A glutamate on one helix of the target is a busy meeting point: in the starting model, two binder arginines pair with its charge while a phenylalanine and an isoleucine lean against it. The target is a helix-turn-helix domain-containing protein from Actinomycetes, and the binder is a nanobody. All structures here are computed rather than measured, as is every verdict on whether binding rises, falls or holds.

Target sequence: MSSTQGDPGRRFLTLPDVAEILATSVAQVRALVQAGELRYIQIGGRQQYRIEAVELEKYIARMYAEADAKSGSRSSPADGAR

Starting nanobody: QVQLVETGGGLVQAGGSLRLSCVASGGTFRIIAMGWFRQAPGKERDFVAGIPWLLDITYYQDSVKGRFTISRDNAKNTVYLQMNSLKPEDTAVYYCKARLRSLSGGFSIYEVWGRGTLVTVSS

Predicted structure:
Amino acid sequence: MSSTQGDPGRRFLTLPDVAEILATSVAQVRALVQAGELRYIQIGGRQQYRIEAVELEKYIARMYAEADAKSGSRSSPADGAR
Amino acid sequence: QVQLVETGGGLVQAGGSLRLSCVASGGTFRIIAMGWFRQAPGKERDFVAGIPWLLDITYYQDSVKGRFTISRDNAKNTVYLQMNSLKPEDTAVYYCKARLRSLSGGFSIYEVWGRGTLVTVSS
């Protein structure tokens, strides 16, 4: 797998690479791609998806920011802001 | 080692404004997300606002929506919190938090906290 060494920011990952990084299945990664959660390109005429490493970083960043927001607001009233 | 340094805290009257800054420095890293948390005396540390680094999406605790604005300057590795219409209940130590990715390969994410800056809002 090409993602184990220094990562210059324009690196492309295969679906199995992303699955390993996210600790999930290739099928789940394909679902994320098809749902528009991960931006991708296709290479050639054979449905070979590639995900730029920065797009995976954006997905991870969004998930962490959401998790932080949900953790902080779970102990607050659902409608306390004004 | 990476350090987060908050500045901009102080004493302000209710209805006033303050702008907090947090600079990440020291070492090699990519910023994944940054945010602000606060801890009032005797209370747990609560989320205030957060921003993922390469996206134009922001998150806020409901009690600060419309009054606080989080923003970032990617070139300076800095996140800001503009706090308007401050209330005595906003009094707390404000902590900067960052989620960082090591540049030594892989996608290992770790978190770092700043030392905090005190904001006191008097009535």
């Amino acid at each position: 797998m090409s993602s184990t060494q220094g990562d210059p920011g324009r690196r492309f990952l295969t679906l199995p690479d992303v699955a390993e990084i996210l600790a999930t299945s290739v099928a789940q990664v394909r679902a994320l791609v098809q749902a528009g959660e991960l931006r991708y390109i296709q290479i050639g005429g054979r449905q070979q998806y590639r995900i730029e490493a920065v797009e995976l970083e954006k997905y991870i960043a969004r998930m962490y920011a959401e998790a932080d927001a949900k953790s902080g607001s779970r102990s607050s009233p659902a409608d306390g802001a004004r | 080692q990476v350090q987060l340094v908050e500045t901009g805290g102080g004493l302000v009257q209710a209805g006033g404004s303050l702008r907090l800054s947090c600079v990440a420095s020291g070492g090699t890293f990519r910023i994944i997300a940054m945010g602000w948390f606060r801890q009032a005396p005797g209370k747990e540390r609560d989320f205030v606002a957060g921003i993922p680094w390469l996206l134009d999406i922001t998150y806020y605790q409901d009690s600060v929506k419309g009054r606080f604005t989080i923003s970032r300057d990617n070139a300076k590795n800095t996140v800001y919190l503009q706090m308007n219409s401050l209330k005595p209940e906003d009094t707390a130590v404000y902590y900067c938090k960052a989620r960082l990715r090591s540049l030594s390969g892989g996608f290992s994410i770790y978190e770092v906290w700043g030392r905090g800056t005190l904001v006191t809002v008097s009535s």

Numbering runs sequentially along each chain, not by an antibody scheme. Every mutation is in the binder, and each candidate is built on and compared with the running best, initially the starting design.

## Candidate 1: position 97

Q: Is predicted binding preserved, improved or reduced following Lys97→Asn in CDR3?

A: Improved. Lys97 forms a salt bridge with target Asp68, whereas Asn97 has no lasting contact. The pose shifts, however, bringing the binder's framework against a target loop: Phe37 rests on target Arg74, Glu44 hydrogen-bonds to target Ser73, and Arg45 makes a backbone-to-backbone hydrogen bond with Arg74. These gains seem to outweigh the lost bridge. This becomes the running best.

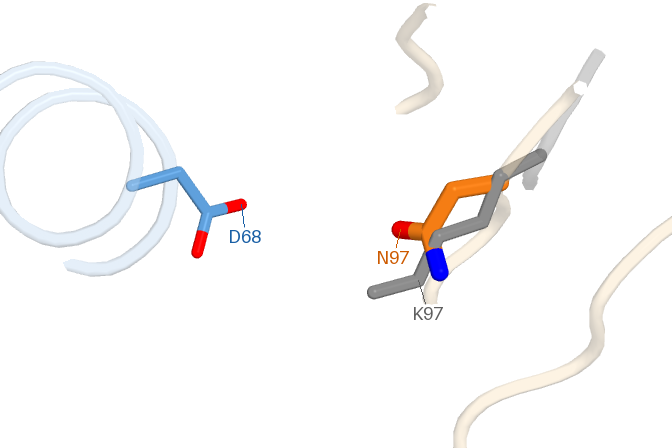
Lys97→Asn beside target Asp68, with the old side chain gray, the new one orange and target residues blue. These views use one predicted model apiece and draw its polar contacts as dashes; only those that persist from model to model count as bonds in the text.

## Candidate 2: position 52

Q: If Pro52→Glu is made in CDR2, does predicted binding suffer?

A: Yes, severely. Pro52 lies against target Ala61 and Ala65, and the variant has no reliable pose. Losing that compact contact may be costly in this setting, but no new contacts are available to show why. The mutation is dropped.

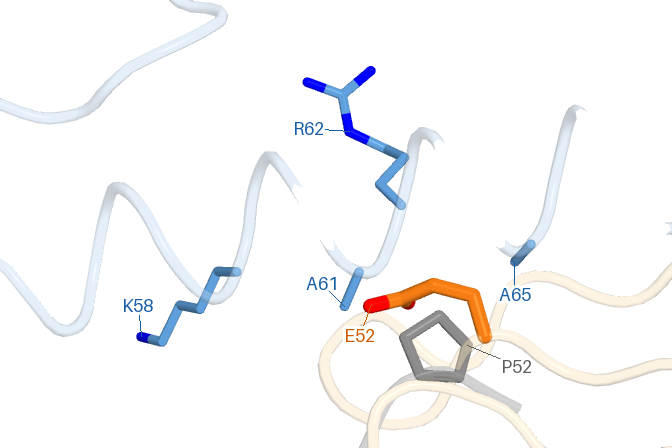
Pro52→Glu with target Lys58, Ala61, Arg62 and Ala65.

## Candidate 3: position 105

Q: Is the Gly105→Leu variant, in CDR3, expected to lose its grip?

A: No, its predicted grip stays about the same. Gly105 only grazes target Gly6, and Leu105 finds no consistent partner, so the added hydrophobic bulk apparently has nothing to cover. The running best stays.

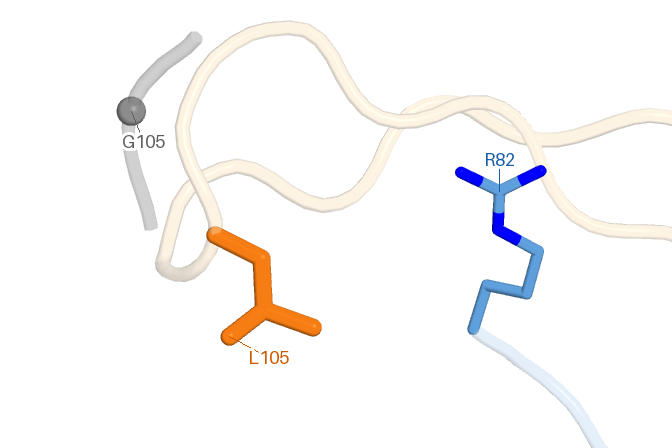
Gly105→Leu with target Arg82, the old binder overlaid on the new pose.

## Candidate 4: positions 30 and 54

Q: Predicted gain, loss or no change from Arg30→Ser in CDR1 with Leu54→Val in CDR2?

A: A large loss. Arg30 touches target Pro8 and forms a salt bridge with Glu57, the target glutamate described above, while Leu54 lies along target Lys58. Serine lacks the charge and valine has less reach. The variant cannot be placed with confidence, and either mutation could be responsible. Neither is kept.

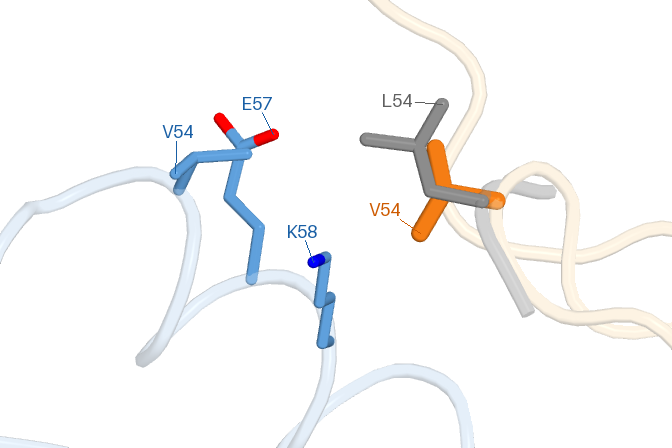
Leu54→Val near the target's Val54, Glu57 and Lys58.

## Candidate 5: positions 54 and 101

Q: Do Leu54→Asp and Arg101→Phe, in CDR3, preserve, improve or reduce predicted binding?

A: They greatly reduce it, leaving no dependable pose. Arg101 contacts target Pro8 and also pairs with target Glu57, a charge phenylalanine cannot match. Aspartate might attract target Lys58, but gives up leucine's nonpolar contact with it. The two effects cannot be separated, and both mutations are discarded.

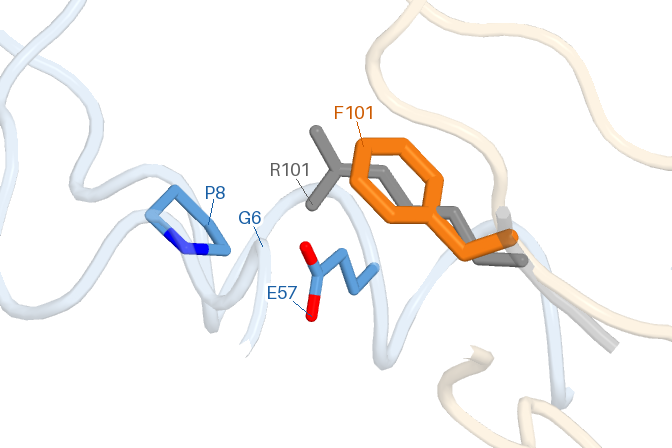
Arg101→Phe with target Gly6, Pro8 and Glu57.

## Candidate 6: positions 99 and 107

Q: Would modelled binding suffer with Arg99→Gln and Phe107→Leu, both in CDR3?

A: Yes, badly. Phe107 covers a largely hydrophobic patch of target Leu13, Ile21, Ala53, Leu56, Glu57 and Ile60, which the smaller leucine may fill poorly. Arg99 rests on target Tyr64 and pairs with target Asp68, a salt bridge glutamine cannot make. No convincing pose emerges, and the cause could lie at either position. The running best stands.

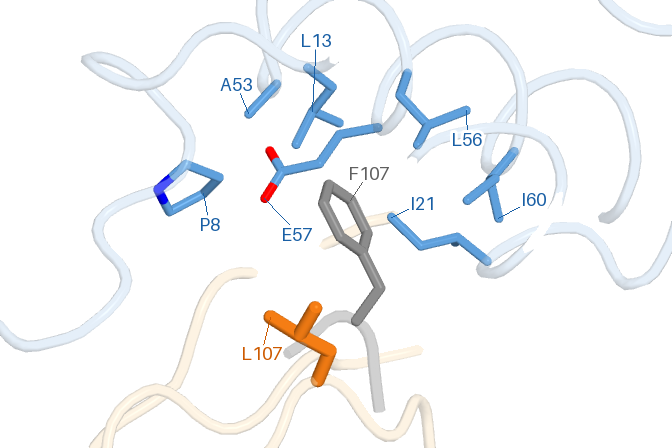
Phe107→Leu overlaid on the earlier pose, with target residues including Leu13, Ile21, Leu56 and Ile60.

## Candidate 7: positions 59 and 107

Q: With Tyr59→Lys in CDR2 and Phe107→Arg, does the modelled grip loosen?

A: Yes, sharply, and the binder's placement becomes uncertain. Tyr59 spreads over target Ala65, Glu66 and Ala69, and Phe107 occupies the hydrophobic patch. Flexible, charged chains are probably poor substitutes for rings on these mostly nonpolar surfaces, though neither mutation is tested alone. Both are dropped.

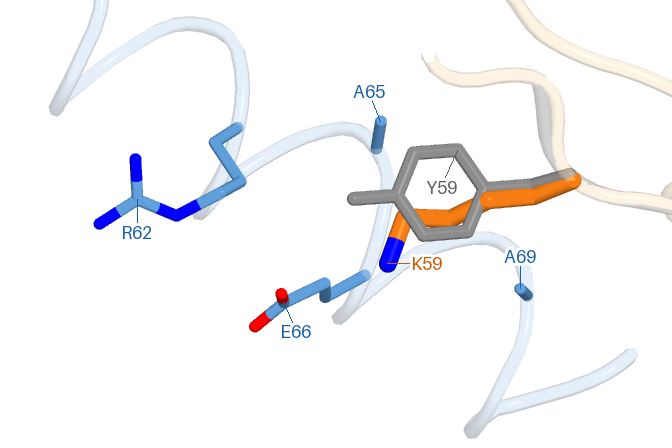
Tyr59→Lys overlaid on the earlier pose, with target Arg62, Ala65, Glu66 and Ala69.

## Candidate 8: positions 52 and 105

Q: Gain, loss or no change in predicted binding from Pro52→Tyr with Gly105→Tyr?

A: A heavy loss, with no trustworthy pose. A bulky ring may crowd target Ala61 and Ala65, where proline fits closely. Position 105 hardly meets the target and tolerates leucine, which casts suspicion on position 52 without settling the matter. Neither mutation is retained.

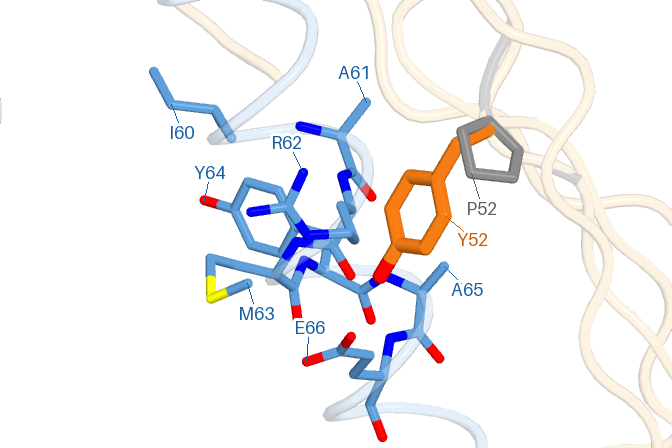
Pro52→Tyr overlaid on the earlier pose, with target Ile60 through Glu66.

## Candidate 9: position 99

Q: Is computed binding preserved, improved or reduced following Arg99→Tyr?

A: Improved. Arg99 pairs with target Asp68 but also sits near the like charge of target Arg74. Tyr99 keeps the contact with target Tyr64, lies against Asp68 and hydrogen-bonds to both Asp68 and Arg74. A neutral hydroxyl can donate and accept hydrogen bonds, so it plausibly suits both charges without the repulsion. Binder Ile32 also gains contact with target Ile60. Tyr99 joins Asn97 in the running best.

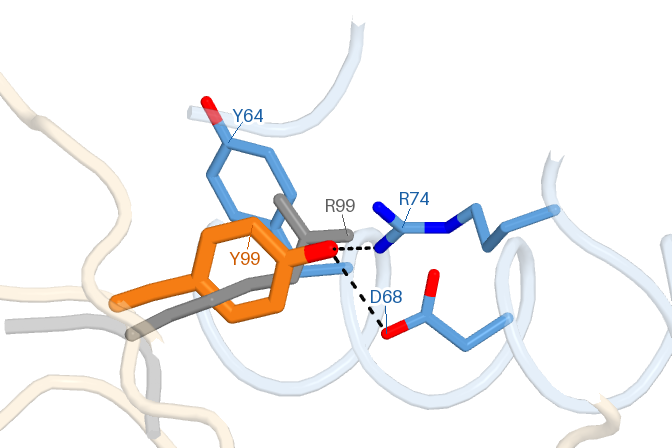
Arg99→Tyr with target Tyr64, Asp68 and Arg74.

## Candidate 10: positions 103 and 111

Q: If Leu103→Ser and Glu111→Asp are made in CDR3, is binding predicted to suffer?

A: Yes, greatly, and no pose is well supported. Glu111 forms a salt bridge with target Arg74, and aspartate, one carbon shorter, may not reach. Leu103 has no regular target contact but could help shape its loop, so the cause stays open. The pair is set aside.

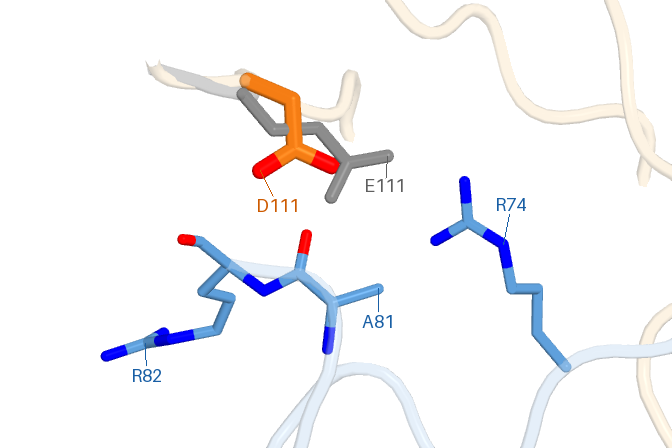
Glu111→Asp overlaid on the earlier pose, with target Arg74, Ala81 and Arg82.

## Candidate 11: position 111

Q: Would Glu111→Tyr alone loosen the predicted grip?

A: Yes, by a wide margin. Tyrosine cannot replace the salt bridge to target Arg74, and the model finds no secure placement. This single mutation suggests that the acid matters here, although the ring's bulk may also interfere. Glu111 stays.

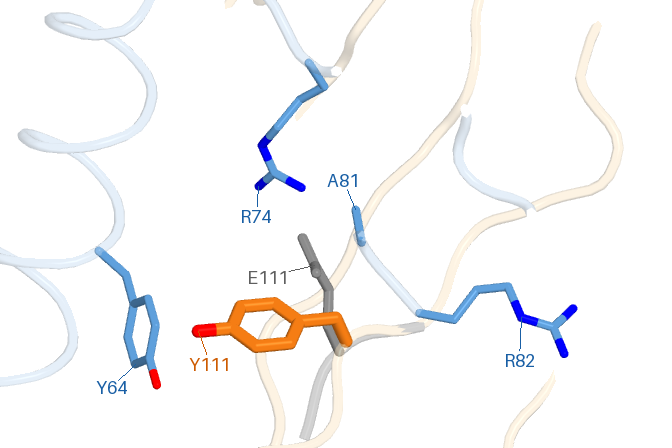
Glu111→Tyr overlaid on the earlier pose, with target Tyr64, Arg74, Ala81 and Arg82.

## Candidate 12: positions 97 and 99

Q: Modelled gain, loss or no change from Asn97→Ser with Tyr99→Gly?

A: A large loss. Asn97 only brushes target Asp68 and Arg74, whereas Tyr99 hydrogen-bonds to both and rests on target Tyr64. Neither replacement holds a contact. The pose moves, separating binder Pro52 from target Ala65 and binder Ile109 from Tyr64. Removing the tyrosine is the likelier cause, though this pair cannot prove it. Both mutations are dropped.

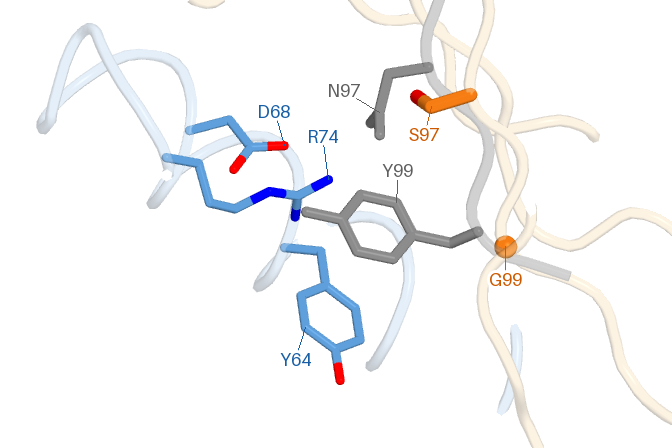
Asn97→Ser and Tyr99→Gly with target Tyr64, Asp68 and Arg74.

## Candidate 13: positions 52 and 55

Q: Is predicted binding preserved, improved or reduced following Pro52→Glu with Leu55→Asn in CDR2?

A: Improved. Glu52 keeps proline's contact with target Ala61 and trades target Ala65 for Arg62, while Asn55 lies against target Lys58 as leucine does. Binder Ala33 gains Ala61, and binder Ile109 loses target Tyr64. An acid and a polar neighbour may suit this basic stretch, although no salt bridge appears.

Pro52→Glu fares badly in candidate 2, which lacks both Asn55 and Tyr99. Its effect evidently depends on context, and the contacts do not explain the reversal. Both mutations enter the running best, with neither credited alone.

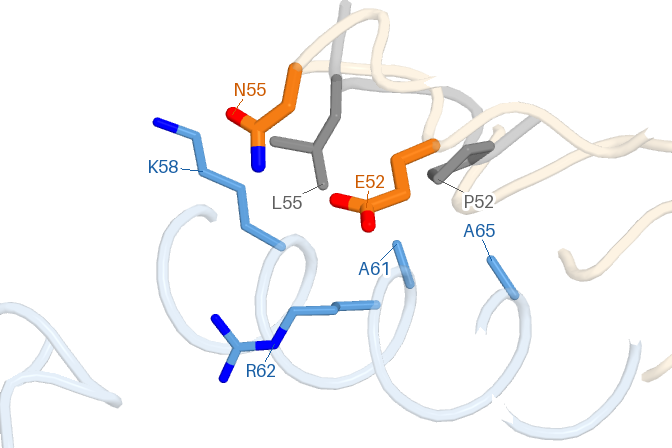
Pro52→Glu and Leu55→Asn with target Lys58, Ala61, Arg62 and Ala65.

## Candidate 14: position 107

Q: Does computed binding suffer if Phe107→Trp is made?

A: No, it holds roughly steady. Tryptophan covers target Ile21, Ala53, Leu56, Glu57 and Ile60 as phenylalanine does, and also reaches target Leu13. Binder Ile109 switches from target Ile60 to Tyr64, and binder Ala33 leaves target Ala61. The patch seems to accept either ring, with gains and losses cancelling. Phe107 remains.

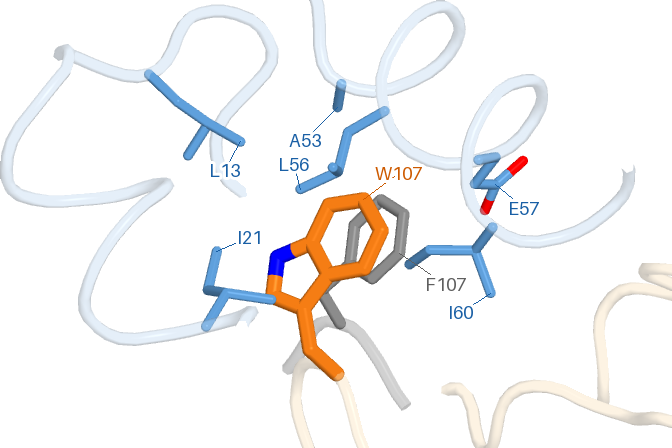
Phe107→Trp with target Leu13, Ile21, Ala53, Leu56, Glu57 and Ile60.

## Candidate 15: positions 107 and 111

Q: Is a variant with Phe107→Ser and Glu111→Arg predicted to lose its grip?

A: Yes, its modelled grip is much looser. Ser107 leaves the hydrophobic patch, and Arg111 pairs with target Asp68 instead of Arg74. In the shifted pose, binder Ile109 regains target Tyr64, but binder Arg30, Ala33 and Phe37 lose their packing against target Glu57, Ala61 and Arg74, respectively. The new salt bridge apparently cannot offset the combined disruption. Neither mutation is kept.

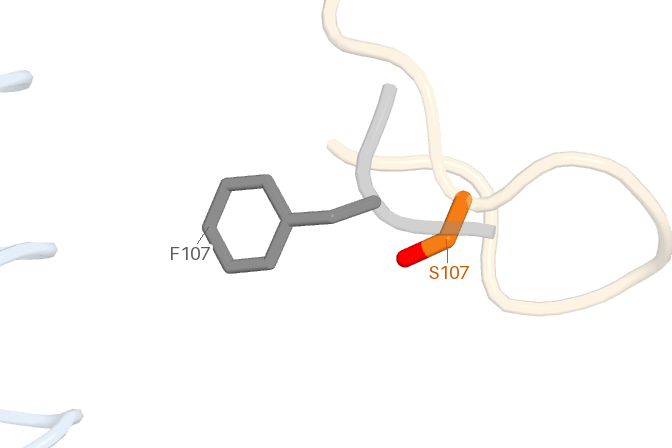
Phe107→Ser, with the old binder overlaid on the new pose and no target residue close enough to draw.

## Candidate 16: position 99

Q: Predicted gain, loss or no change from Tyr99→Asn?

A: A large loss. Asn99 still touches target Tyr64, but the hydrogen bonds to target Asp68 and Arg74 disappear. Binder Ile32 also leaves target Ile60, and binder Asn55 leaves target Lys58. Polarity alone seems insufficient without the tyrosine's reach. Tyr99 stays.

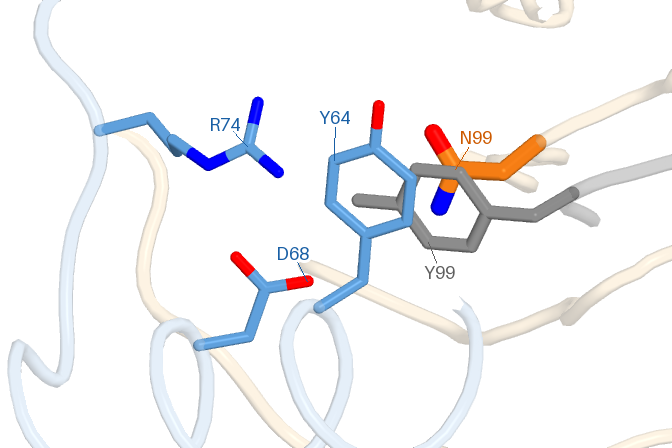
Tyr99→Asn with target Tyr64, Asp68 and Arg74.

## What this target wants

The overall best is candidate 13, carrying Pro52→Glu, Leu55→Asn, Lys97→Asn and Arg99→Tyr. It is predicted to bind far better than the starting design, with a confidently modelled interface.

Final nanobody: QVQLVETGGGLVQAGGSLRLSCVASGGTFRIIAMGWFRQAPGKERDFVAGIEWLNDITYYQDSVKGRFTISRDNAKNTVYLQMNSLKPEDTAVYYCNAYLRSLSGGFSIYEVWGRGTLVTVSS

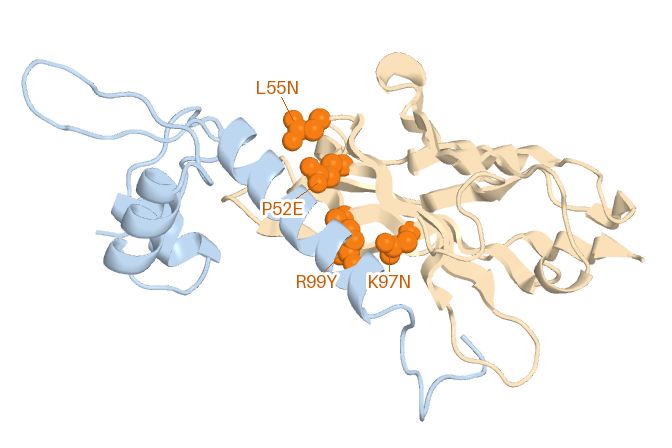
The final complex, with the target pale blue, the binder pale orange and the side chains that differ from the start as orange spheres.

Around target Asp68 and Arg74, the predictions favor a long, neutral hydrogen-bonding side chain, tyrosine, at binder position 99, together with glutamate at 111. They prefer asparagine to lysine at 97, in a pose where the framework meets the target loop.

On the patch around target Ile21, Leu56 and Ile60, they favor phenylalanine or tryptophan at binder position 107. Binder Arg30 and Arg101 pair with target Glu57, and binder Leu54 and Tyr59 lie along the same helix. All four look worth keeping, though they are only changed in paired mutations. Near target Lys58 and Arg62, binder Glu52 and Asn55 are favored together, with Tyr99 present.

The predictions argue against shortening binder residue 99, removing the acid at 111 and, less directly, giving up the ring at 107. Added bulk at 105 brings no predicted benefit.